The target is 3-dehydroquinate dehydratase: MCILILRGPQADPAPLAPMQLPECAGRALRTLACADVDSLIAELHAAGGDAEVELVLLDSGDLPLSERSCALALRAAVDALPTPYIELHTDSDQELEPWLHAQHAPLAVVITPHDALRAYAMSLGIAARCLPSMHAPLRVAA

The starting antibody Fv, with VH and VL each numbered sequentially: VH: QVQLVQSGAEVKKPGASVKVSCKASGYDAKYSDIHWVRQAPGQRPEWMGWIFFLNGAIKYSQKFQDRVNLTRDTSASTVFMELINLRFEDTAIYYCIRTYPEAPWGQGTLVTVSS VL: EIVLTQSPLSLPVTLGQPASISCRSSQDLQRLGVPAFLNWFQQRPGQSPRRLIYKASNRDSGVPDRFSGSGSGTDFTLRISRVEAEDIGVYYCMQSLQYPLTFGQGTRLEIK

The two are predicted to dock like this:
């Protein structure tokens, strides 16, 4: 089981060294940096059927949402996503709701201007509190 | 008005292959994920795989992984499903579908496998 | 692979009377904060299936309001408040939570 981090093409390039992020309740973190909005939309659809993905962190950055066909396609991908997602913004103030009006609202919207590490830490903290803990070995309680 | 229009019925012998086309019309197919489903007579539909039109990303059902090939022609707004090494149990109606936001189904393509 | 089990498999009804079809999933179809990804389709004789309900309870565009969906988790129901002659056909539930997408066995609705 994993948490999937999807980064849009204009998302903050600041390196999130893969291992500076806290482990999220024993779940693996998988990051996909998308070369363009087309790839981001495709990866959302692929995540929608992936039984290993429990939650998506969507670090969208600036996207060409003034193009109506793009906004409609991204809305469709978000609305087809069967998992919760968290929307992150660091160097972009392009929140998705005004453009998409998606029916599938994010679990949270995290905005930390110029502080990507904090955005990810807050988002993973929210995910850890909302997702079931990984199963620990059963222990008999007295 | 969104429509998916498929190629016509086919009769094949065991061991042959079949290639079914599916053309999207009435909307921009650029961002479509197209799924393929088949329905044998009197049976429930069975999912075979999907293709994302724009970049050709694919996912196959494990059952069909070794025998199905999905491709697309972006200039013609068309996807193709090829099934190789046909068997009698592959006799079915094959549908291309979209699942969200609208869920159009193609009209279906009957593939009959008989000796 | 998620298994969907429908009941009944054959449903004779009188015109104007209600009908109800059950779908049970082998796994929970609902993730945290997200509607269950359970769909209902109608297949009239000789036609392609047509979606009636998506995300358990949302009626698709152009679907008469006598059709409704309900349920969560593993148990789902399609209801027709007043059966009409054009409602004859086979009804399938389908899950779109994960690949492979899977269908129920179907329920054949017939007029008595």
């Amino acid at each position: 089981m994993c948490i999937l981090i999807l980064r849009g093409p204009q998302a903050d390039p600041a390196p999130l060294a893969p291992m500076q992020l806290p482990e999220c309740a024993g779940r693996a973190l998988r990051t996909l940096a998308c070369a363009d909005v087309d790839s981001l939309i495709a990866e959302l659809h692929a995540a929608g059927g992936d039984a290993e993905v429990e939650l998506v962190l969507l670090d969208s950055g600036d996207l060409p949402l003034s193009e109506r066909s793009c906004a409609l396609a991204l809305r469709a991908a978000v609305d087809a996503l069967p998992t919760p997602y968290i929307e992150l913004h660091t160097d972009s103030d392009q929140e998705l709701e005004p453009w998409l009006h998606a029916q599938h609202a994010p679990l949270a919207v995290v905005i930390t201007p110029h502080d990507a590490l904090r955005a990810y830490a807050m988002s993973l903290g929210i995910a850890a509190r909302c997702l079931p803990s990984m199963h620990a070995p059963l222990r008999v309680a007295a | 008005q969104v429509q998916l229009v498929q190629s016509g019925a086919e009769v094949k012998k065991p061991g042959a292959s079949v290639k079914v086309s599916c053309k999207a019309s009435g909307y921009d197919a650029k961002y479509s994920d197209i799924h393929w489903v088949r329905q044998a007579p009197g049976q429930r539909p069975e999912w075979m795989g999907w293709i994302f039109f724009l970049n050709g990303a694919i996912k196959y059902s494990q059952k069909f992984q070794d025998r199905v090939n999905l491709t697309r022609d972006t200039s013609a707004s068309t996807v193709f499903m090829e099934l190789i090494n046909l068997r009698f149990e592959d006799t079915a109606i094959y549908y291309c579908i979209r699942t969200y936001p609208e869920a159009p189904w193609g009209q279906g393509t009957l593939v009959t496998v008989s000796s | 692979e998620i298994v969907l089990t429908q009941s009944p498999l054959s449903l004779p009804v009188t015109l104007g009377q209600p009908a109800s079809i059950s779908c049970r999933s082998s796994q929970d179809l609902q993730r945290l904060g997200v509607p269950a990804f359970l769909n209902w389709f109608q297949q009239r004789p000789g036609q392609s299936p047509r979606r009636l309900i998506y995300k358990a309870s949302n009626r698709d565009s152009g679907v008469p309001d006598r059709f409704s969906g309900s349920g969560s988790g593993t148990d789902f129901t399609l209801r027709i408040s007043r059966v009409e002659a054009e409602d004859i056909g086979v009804y399938y539930c389908m899950q779109s939570l994960q690949y492979p997408l899977t269908f129920g066995q179907g329920t054949r609705l017939e007029i008595k």

Every structure and binding effect described here is predicted by computation, not measured.

## Mutant 1: VL 98 and 99

For the mutant with VL Gln98→Arg and VL Tyr99→Gly, predicted binding deteriorates sharply from that of the starting design. VL Gln98 originally rests against target Ala51, while VL Tyr99 lies on target Gly49 and forms a backbone-to-backbone hydrogen bond with it. The mutant cannot be placed reliably on the target. Glycine may make CDR-L3 too flexible, but neither substitution is tested separately, and both are dropped.

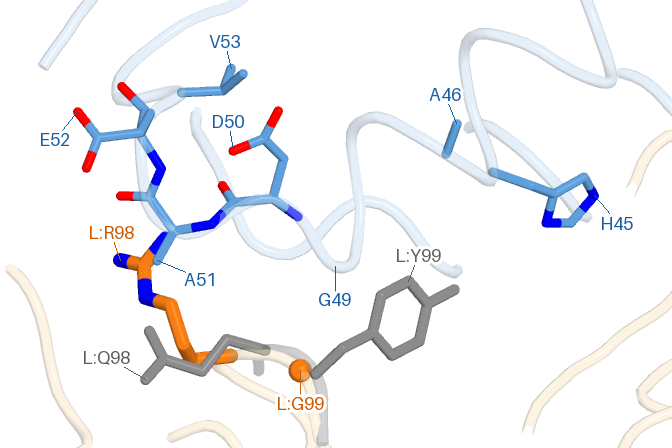
VL Gln98→Arg and Tyr99→Gly near target Gly49 and Ala51, with old side chains gray, new ones orange and target residues blue. These views use one predicted model apiece and draw its polar contacts as dashes; the description keeps to bonds found in a majority of the models.

## Mutant 2: VH 99 and VL 96

Taken together, VH Thr99→Leu and VL Ser96→Asp are predicted to give tighter binding than the starting design. Neither new residue touches the target steadily, and of the old pair only VL Ser96 grazes it, at Gly48 and Pro82.

The binder shifts, however. VH Tyr27 gains contact with target Arg68 and Ser69, and VH Lys30 forms a salt bridge with target Asp38, while contacts from VH to target Ile41, Ala46 and Ala76 are lost. The benefit therefore seems indirect, perhaps through loop shape. Both substitutions are carried forward in the best design so far.

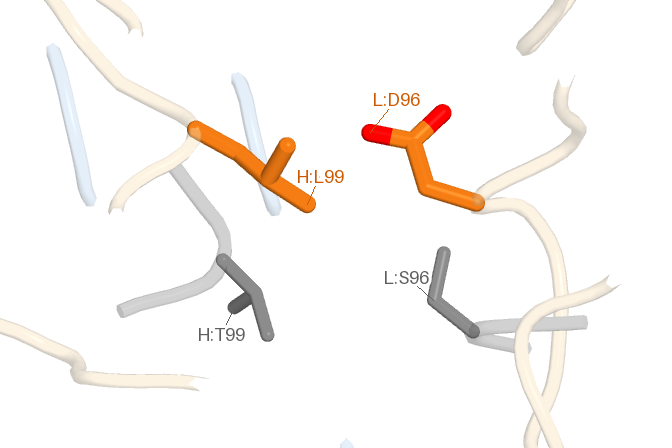
VH Thr99→Leu and VL Ser96→Asp, with no target residue near enough to be drawn.

## Mutant 3: VH 31 and 33

As a variant of the best design so far, VH Tyr31→Asn with VH Asp33→Ser is predicted to be a much weaker binder. VH Tyr31 hydrogen-bonds to target Asp38 and also touches Ile41, Ser69 and Ala73, while VH Asp33 meets target His45. With both shortened, no dependable complex emerges. Asparagine can still make hydrogen bonds, but probably lacks the reach and broad surface that let tyrosine span two helices. The pair is discarded, with the blame unresolved.

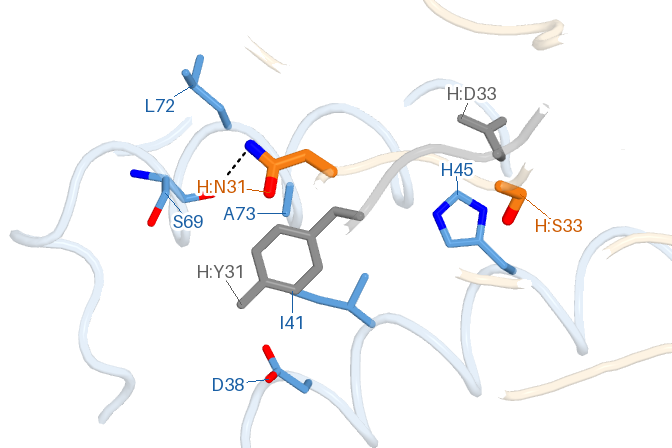
VH Tyr31→Asn and Asp33→Ser beside target Asp38, Ile41, His45, Ser69 and Ala73.

## Mutant 4: VH 100 and VL 54

If VH Tyr100→Lys and VL Tyr54→Leu are engineered into the best design so far, the target is expected to find it a far looser partner. The VH Tyr100 ring covers target Ala76, Asp79 and Ala80, whereas lysine keeps only Ala80, despite the acidic residue nearby. VL Leu54 loses the tyrosine's contact with target Gln103, and the binder moves, taking VH Tyr27 off its helix. A flat ring plausibly suits the alanine patch better than a flexible, charged chain, although either substitution could be responsible. Neither is kept.

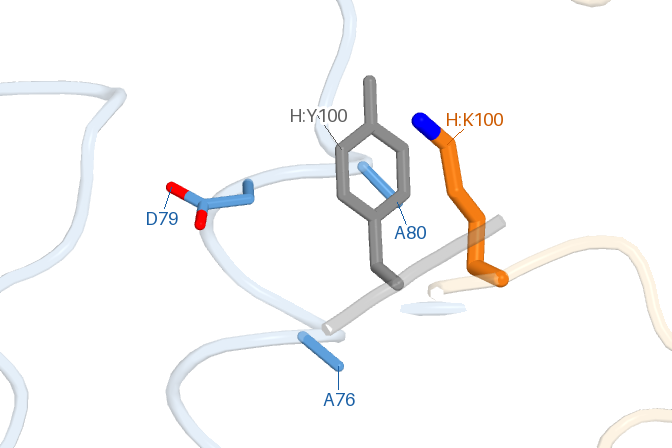
VH Tyr100→Lys beside target Ala76, Asp79 and Ala80.

## Mutant 5: VH 27 and VL 31

Predicted binding after VH Tyr27→Leu and VL Arg31→Met is much weaker than in the best design so far. VH Tyr27 lies against target Arg68, Ser69 and Leu72, where leucine finds no lasting contact. VL Met31 settles against target Glu54 and Thr83, whereas the arginine only brushes target Pro82 and Thr83. Elsewhere, VH Tyr100 loses target Ala76 and Asp79, and VL Pro35 loses target His104. These wider losses may outweigh the methionine's local gain, and the pair is set aside.

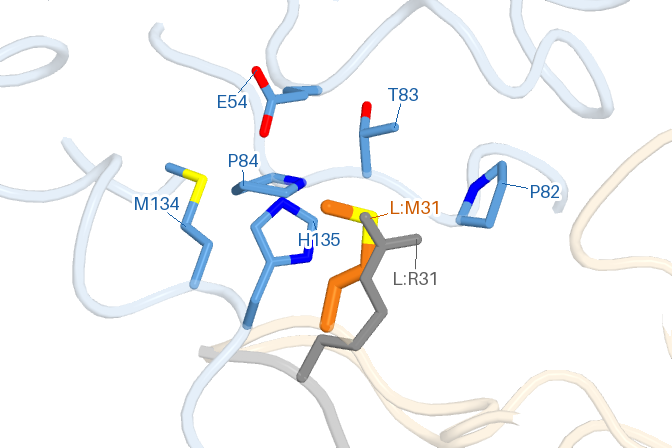
VL Arg31→Met near target Glu54, Pro82 and Thr83.

## Mutant 6: VH 52

With VH Phe52→Tyr, the modelled association seems to deteriorate greatly relative to the best design so far. The ring keeps target Ala42 and His45 and adds Ile41, but VH Tyr27 leaves target Arg68 and Ser69, and the salt bridge from VH Lys30 to target Asp38 disappears. Several contacts of the starting design return. One added hydroxyl is the only chemical difference, so fitting this polar group against a largely nonpolar patch may unsettle the wider interface. Phenylalanine stays.

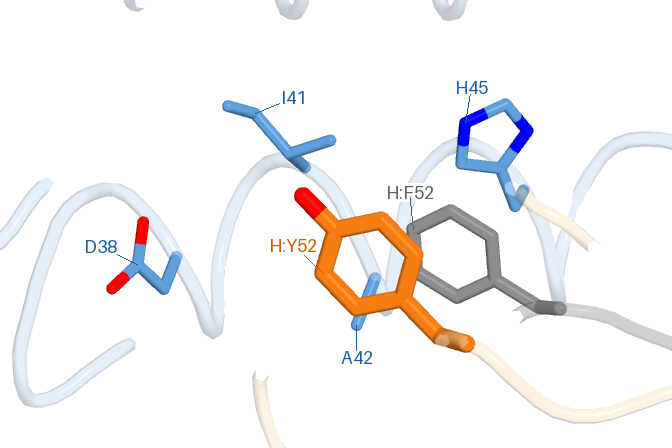
VH Phe52→Tyr beside target Asp38, Ile41, Ala42 and His45.

## Mutant 7: VH 54 and VL 35

For the mutant with VH Leu54→Thr and VL Pro35→Trp, computed binding falls far below that of the best design so far. VH Leu54 normally leans on target Asp38, and VL Pro35 on target His104, but the mutant has no trustworthy binding position. Threonine shortens one contact residue, while tryptophan replaces a compact, backbone-restraining proline with a bulky ring. Either could spoil the fit, and both are dropped.

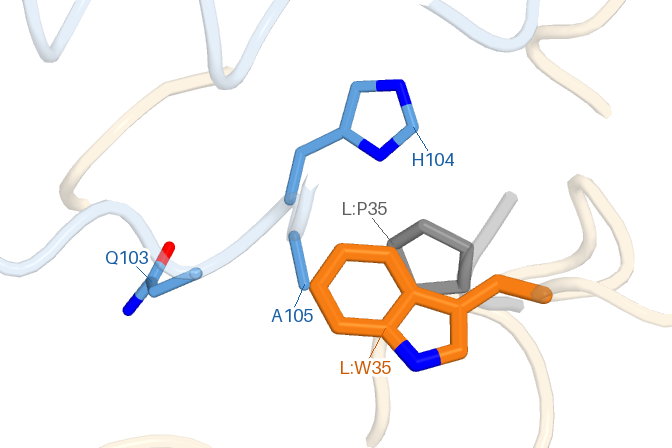
VL Pro35→Trp near target Gln103, His104 and Ala105.

## Mutant 8: VH 59 and VL 54

Taken together, VH Lys59→Thr and VL Tyr54→Trp give a mutant expected to bind much less tightly than the best design so far. VH Lys59 only skims target Gly49, and the framework residue VL Tyr54 touches target Gln103. The mutant's position on the target is too uncertain to assign new contacts. Crowding by the larger tryptophan is one possible cause, though the threonine may contribute. Neither is retained.

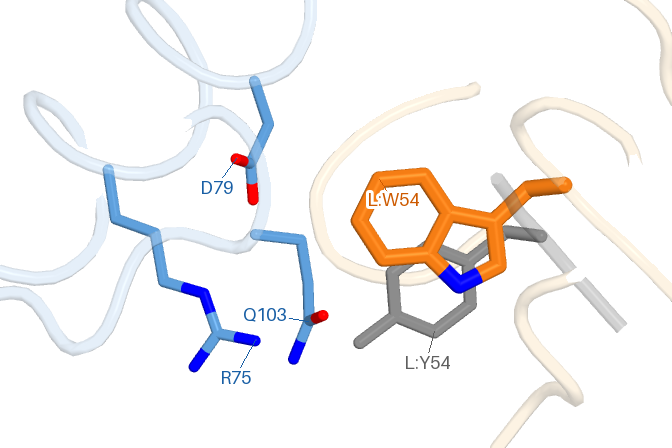
VL Tyr54→Trp near target Arg75, Asp79 and Gln103.

## Mutant 9: VH 27 and VL 54

The combination of VH Tyr27→Phe and VL Tyr54→Ser is predicted to be about as effective a binder as the best design so far. VH Phe27 gives up steady contact with target Arg68, Ser69 and Leu72, and VH Tyr31 also loses Ser69. Meanwhile, VL Ser54 replaces ring packing with a hydrogen bond to target Gln103, which VL Lys55 now touches too. Gains and losses may cancel, or the VH Tyr27 contacts may simply be dispensable. Both tyrosines remain.

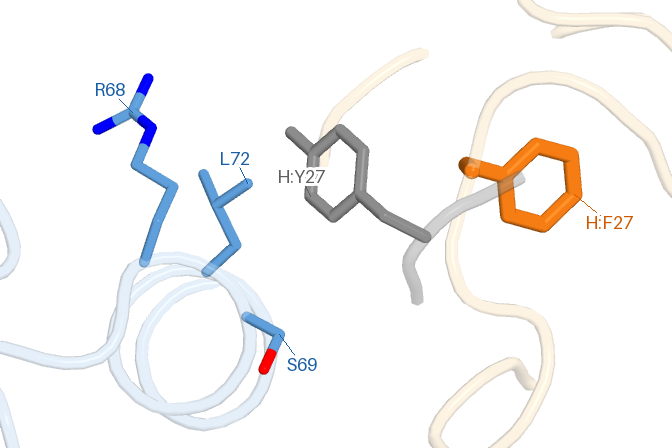
VH Tyr27→Phe beside target Arg68, Ser69 and Leu72.

## Mutant 10: VL 34 and 37

If VL Val34→Ala and VL Phe37→Met are introduced, the target is expected to find a tighter partner than the best design so far. VL Ala34 keeps target Thr83 and Pro84 but releases Pro82. VL Met37 holds target Pro82 but gives up the phenylalanine's contacts with Ala80 and Leu81.

Nearby, VL Lys55 gains packing against target Asp79 and Gln103, while VH Tyr27 loses target Arg68. A smaller residue paired with a more flexible one may let VL settle better around this proline-rich loop. Both are carried forward, with the credit shared.

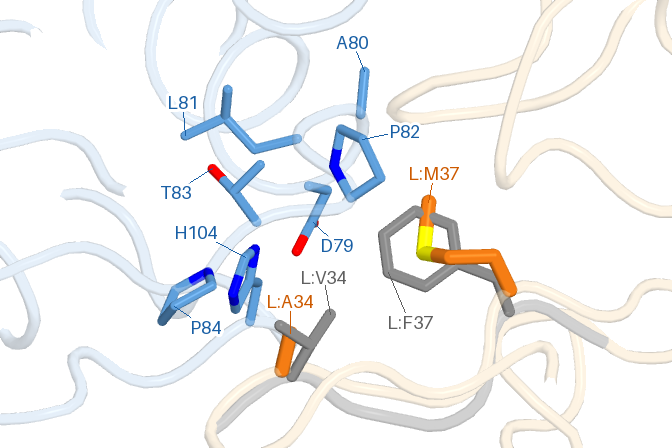
VL Val34→Ala and Phe37→Met along the target stretch from Asp79 to Pro84.

## Mutant 11: VH 27 and 33

Computed binding after VH Tyr27→Ile and VH Asp33→Tyr is far weaker than in the best design so far. Beforehand, VH Tyr27 touches target Ser69 and Leu72, and VH Asp33 touches target His45. Afterwards, no convincing complex is found. A tyrosine may be too large for the space beside target His45. Both mutants that replace VH Asp33 fare badly, but so do both with an aliphatic residue at VH 27, so the cause stays open. The pair is discarded.

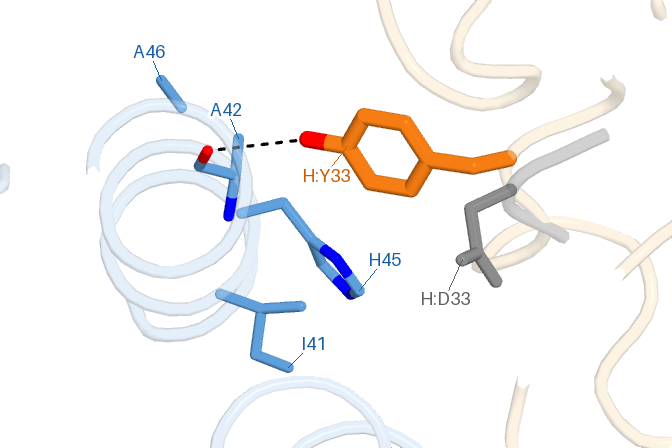
VH Asp33→Tyr near target Ile41, Ala42, His45 and Ala46.

## Mutant 12: VL 99

With VL Tyr99→Arg, the predicted association seems to improve on the best design so far. Both residues rest against target Gly49 and no other contact changes, so the contacts do not explain the gain. Arginine's long chain and flat tip can cover a surface much as a ring does, and its charge might suit the acidic target residues nearby, although no salt bridge appears. The substitution is carried forward.

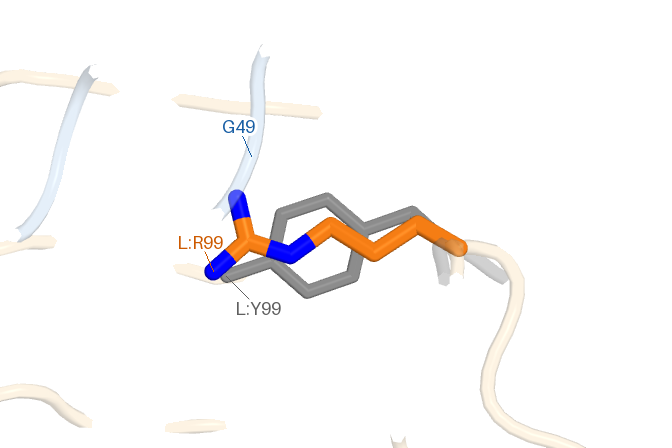
VL Tyr99→Arg beside target Gly49.

## Mutant 13: VH 50 and VL 55

For the mutant with VH Trp50→Gln and VL Lys55→Tyr, modelled binding stays close to that of the best design so far. VH Gln50 loses the tryptophan's contact with target His45. VL Tyr55 gives up packing against target Asp79 but preserves the hydrogen bond to its backbone, along with the contacts to target Gln103 and His104. A backbone carbonyl can accept a hydrogen bond from an amine or a hydroxyl, which may explain the tolerance. Neither substitution is adopted.

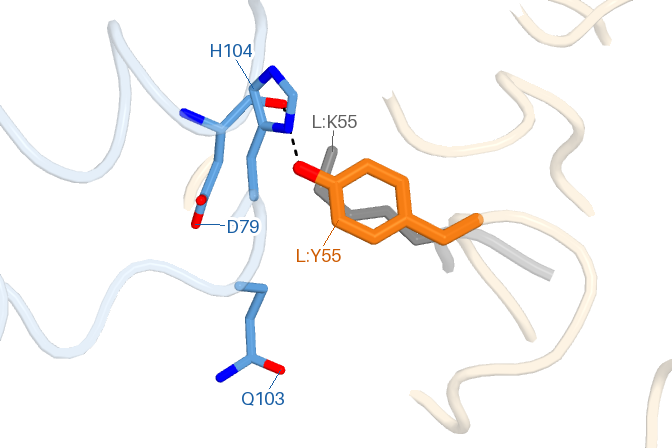
VL Lys55→Tyr beside target Asp79, Gln103 and His104.

## Mutant 14: VH 28

Taken alone, the VH Asp28→Gly mutant is expected to bind about as tightly as the best design so far. The aspartate rests on target Ser69, which glycine hardly reaches. Removing the side chain at so little cost suggests that this contact contributes little. The aspartate stays.

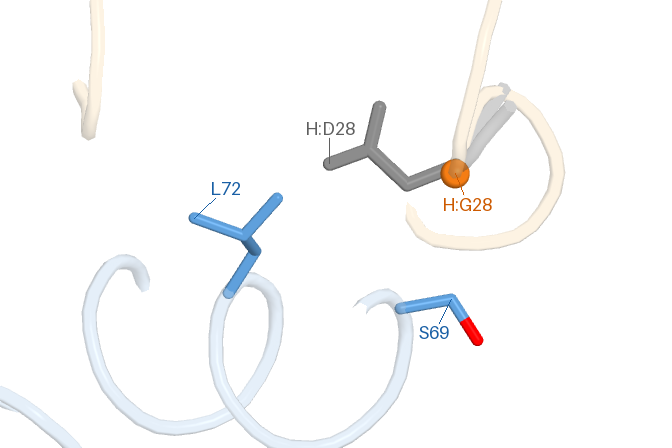
VH Asp28→Gly near target Ser69 and Leu72.

## What the predictions favor

The best design overall is mutant 12, which carries VH Thr99→Leu and VL Val34→Ala, Phe37→Met, Ser96→Asp and Tyr99→Arg. It has a confidently modelled interface and is predicted to bind far better than the starting design.

Its sequence is: VH: QVQLVQSGAEVKKPGASVKVSCKASGYDAKYSDIHWVRQAPGQRPEWMGWIFFLNGAIKYSQKFQDRVNLTRDTSASTVFMELINLRFEDTAIYYCIRLYPEAPWGQGTLVTVSS VL: EIVLTQSPLSLPVTLGQPASISCRSSQDLQRLGAPAMLNWFQQRPGQSPRRLIYKASNRDSGVPDRFSGSGSGTDFTLRISRVEAEDIGVYYCMQDLQRPLTFGQGTRLEIK

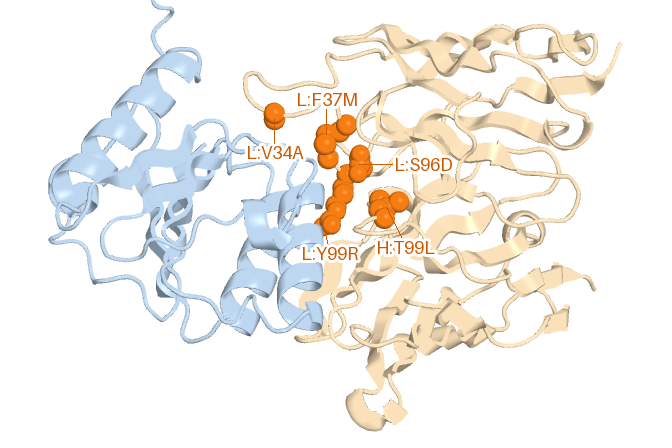
The whole final complex, with the target pale blue, the binder pale orange and side chains that differ from the start as orange spheres.

On the target's helices, the predictions favor aromatic side chains: VH Tyr31 hydrogen-bonding to target Asp38, VH Phe52 over target Ala42 and His45, and VH Tyr100 across target Ala76, Asp79 and Ala80. Only the phenylalanine is tested alone, and even an added hydroxyl is disfavored there.

At the target's Pro82–Pro84 loop, they favor small VL Ala34 together with flexible VL Met37. VL 55 seems to want a hydrogen-bond donor for the backbone of target Asp79, and arginine is preferred to tyrosine at VL 99, beside target Gly49. VH Leu99 and VL Asp96 are worth keeping as a pair, although neither touches the target steadily. VH 28 appears tolerant, as VH 50 may be.

Evidence from paired substitutions also cautions against replacing VH Asp33, placing aliphatic residues at VH 27, introducing tryptophan at VL 35 or 54, and putting glycine at VL 99. Throughout, the predictions appear to reward the fit of the whole interface more than extra contacts at any one residue.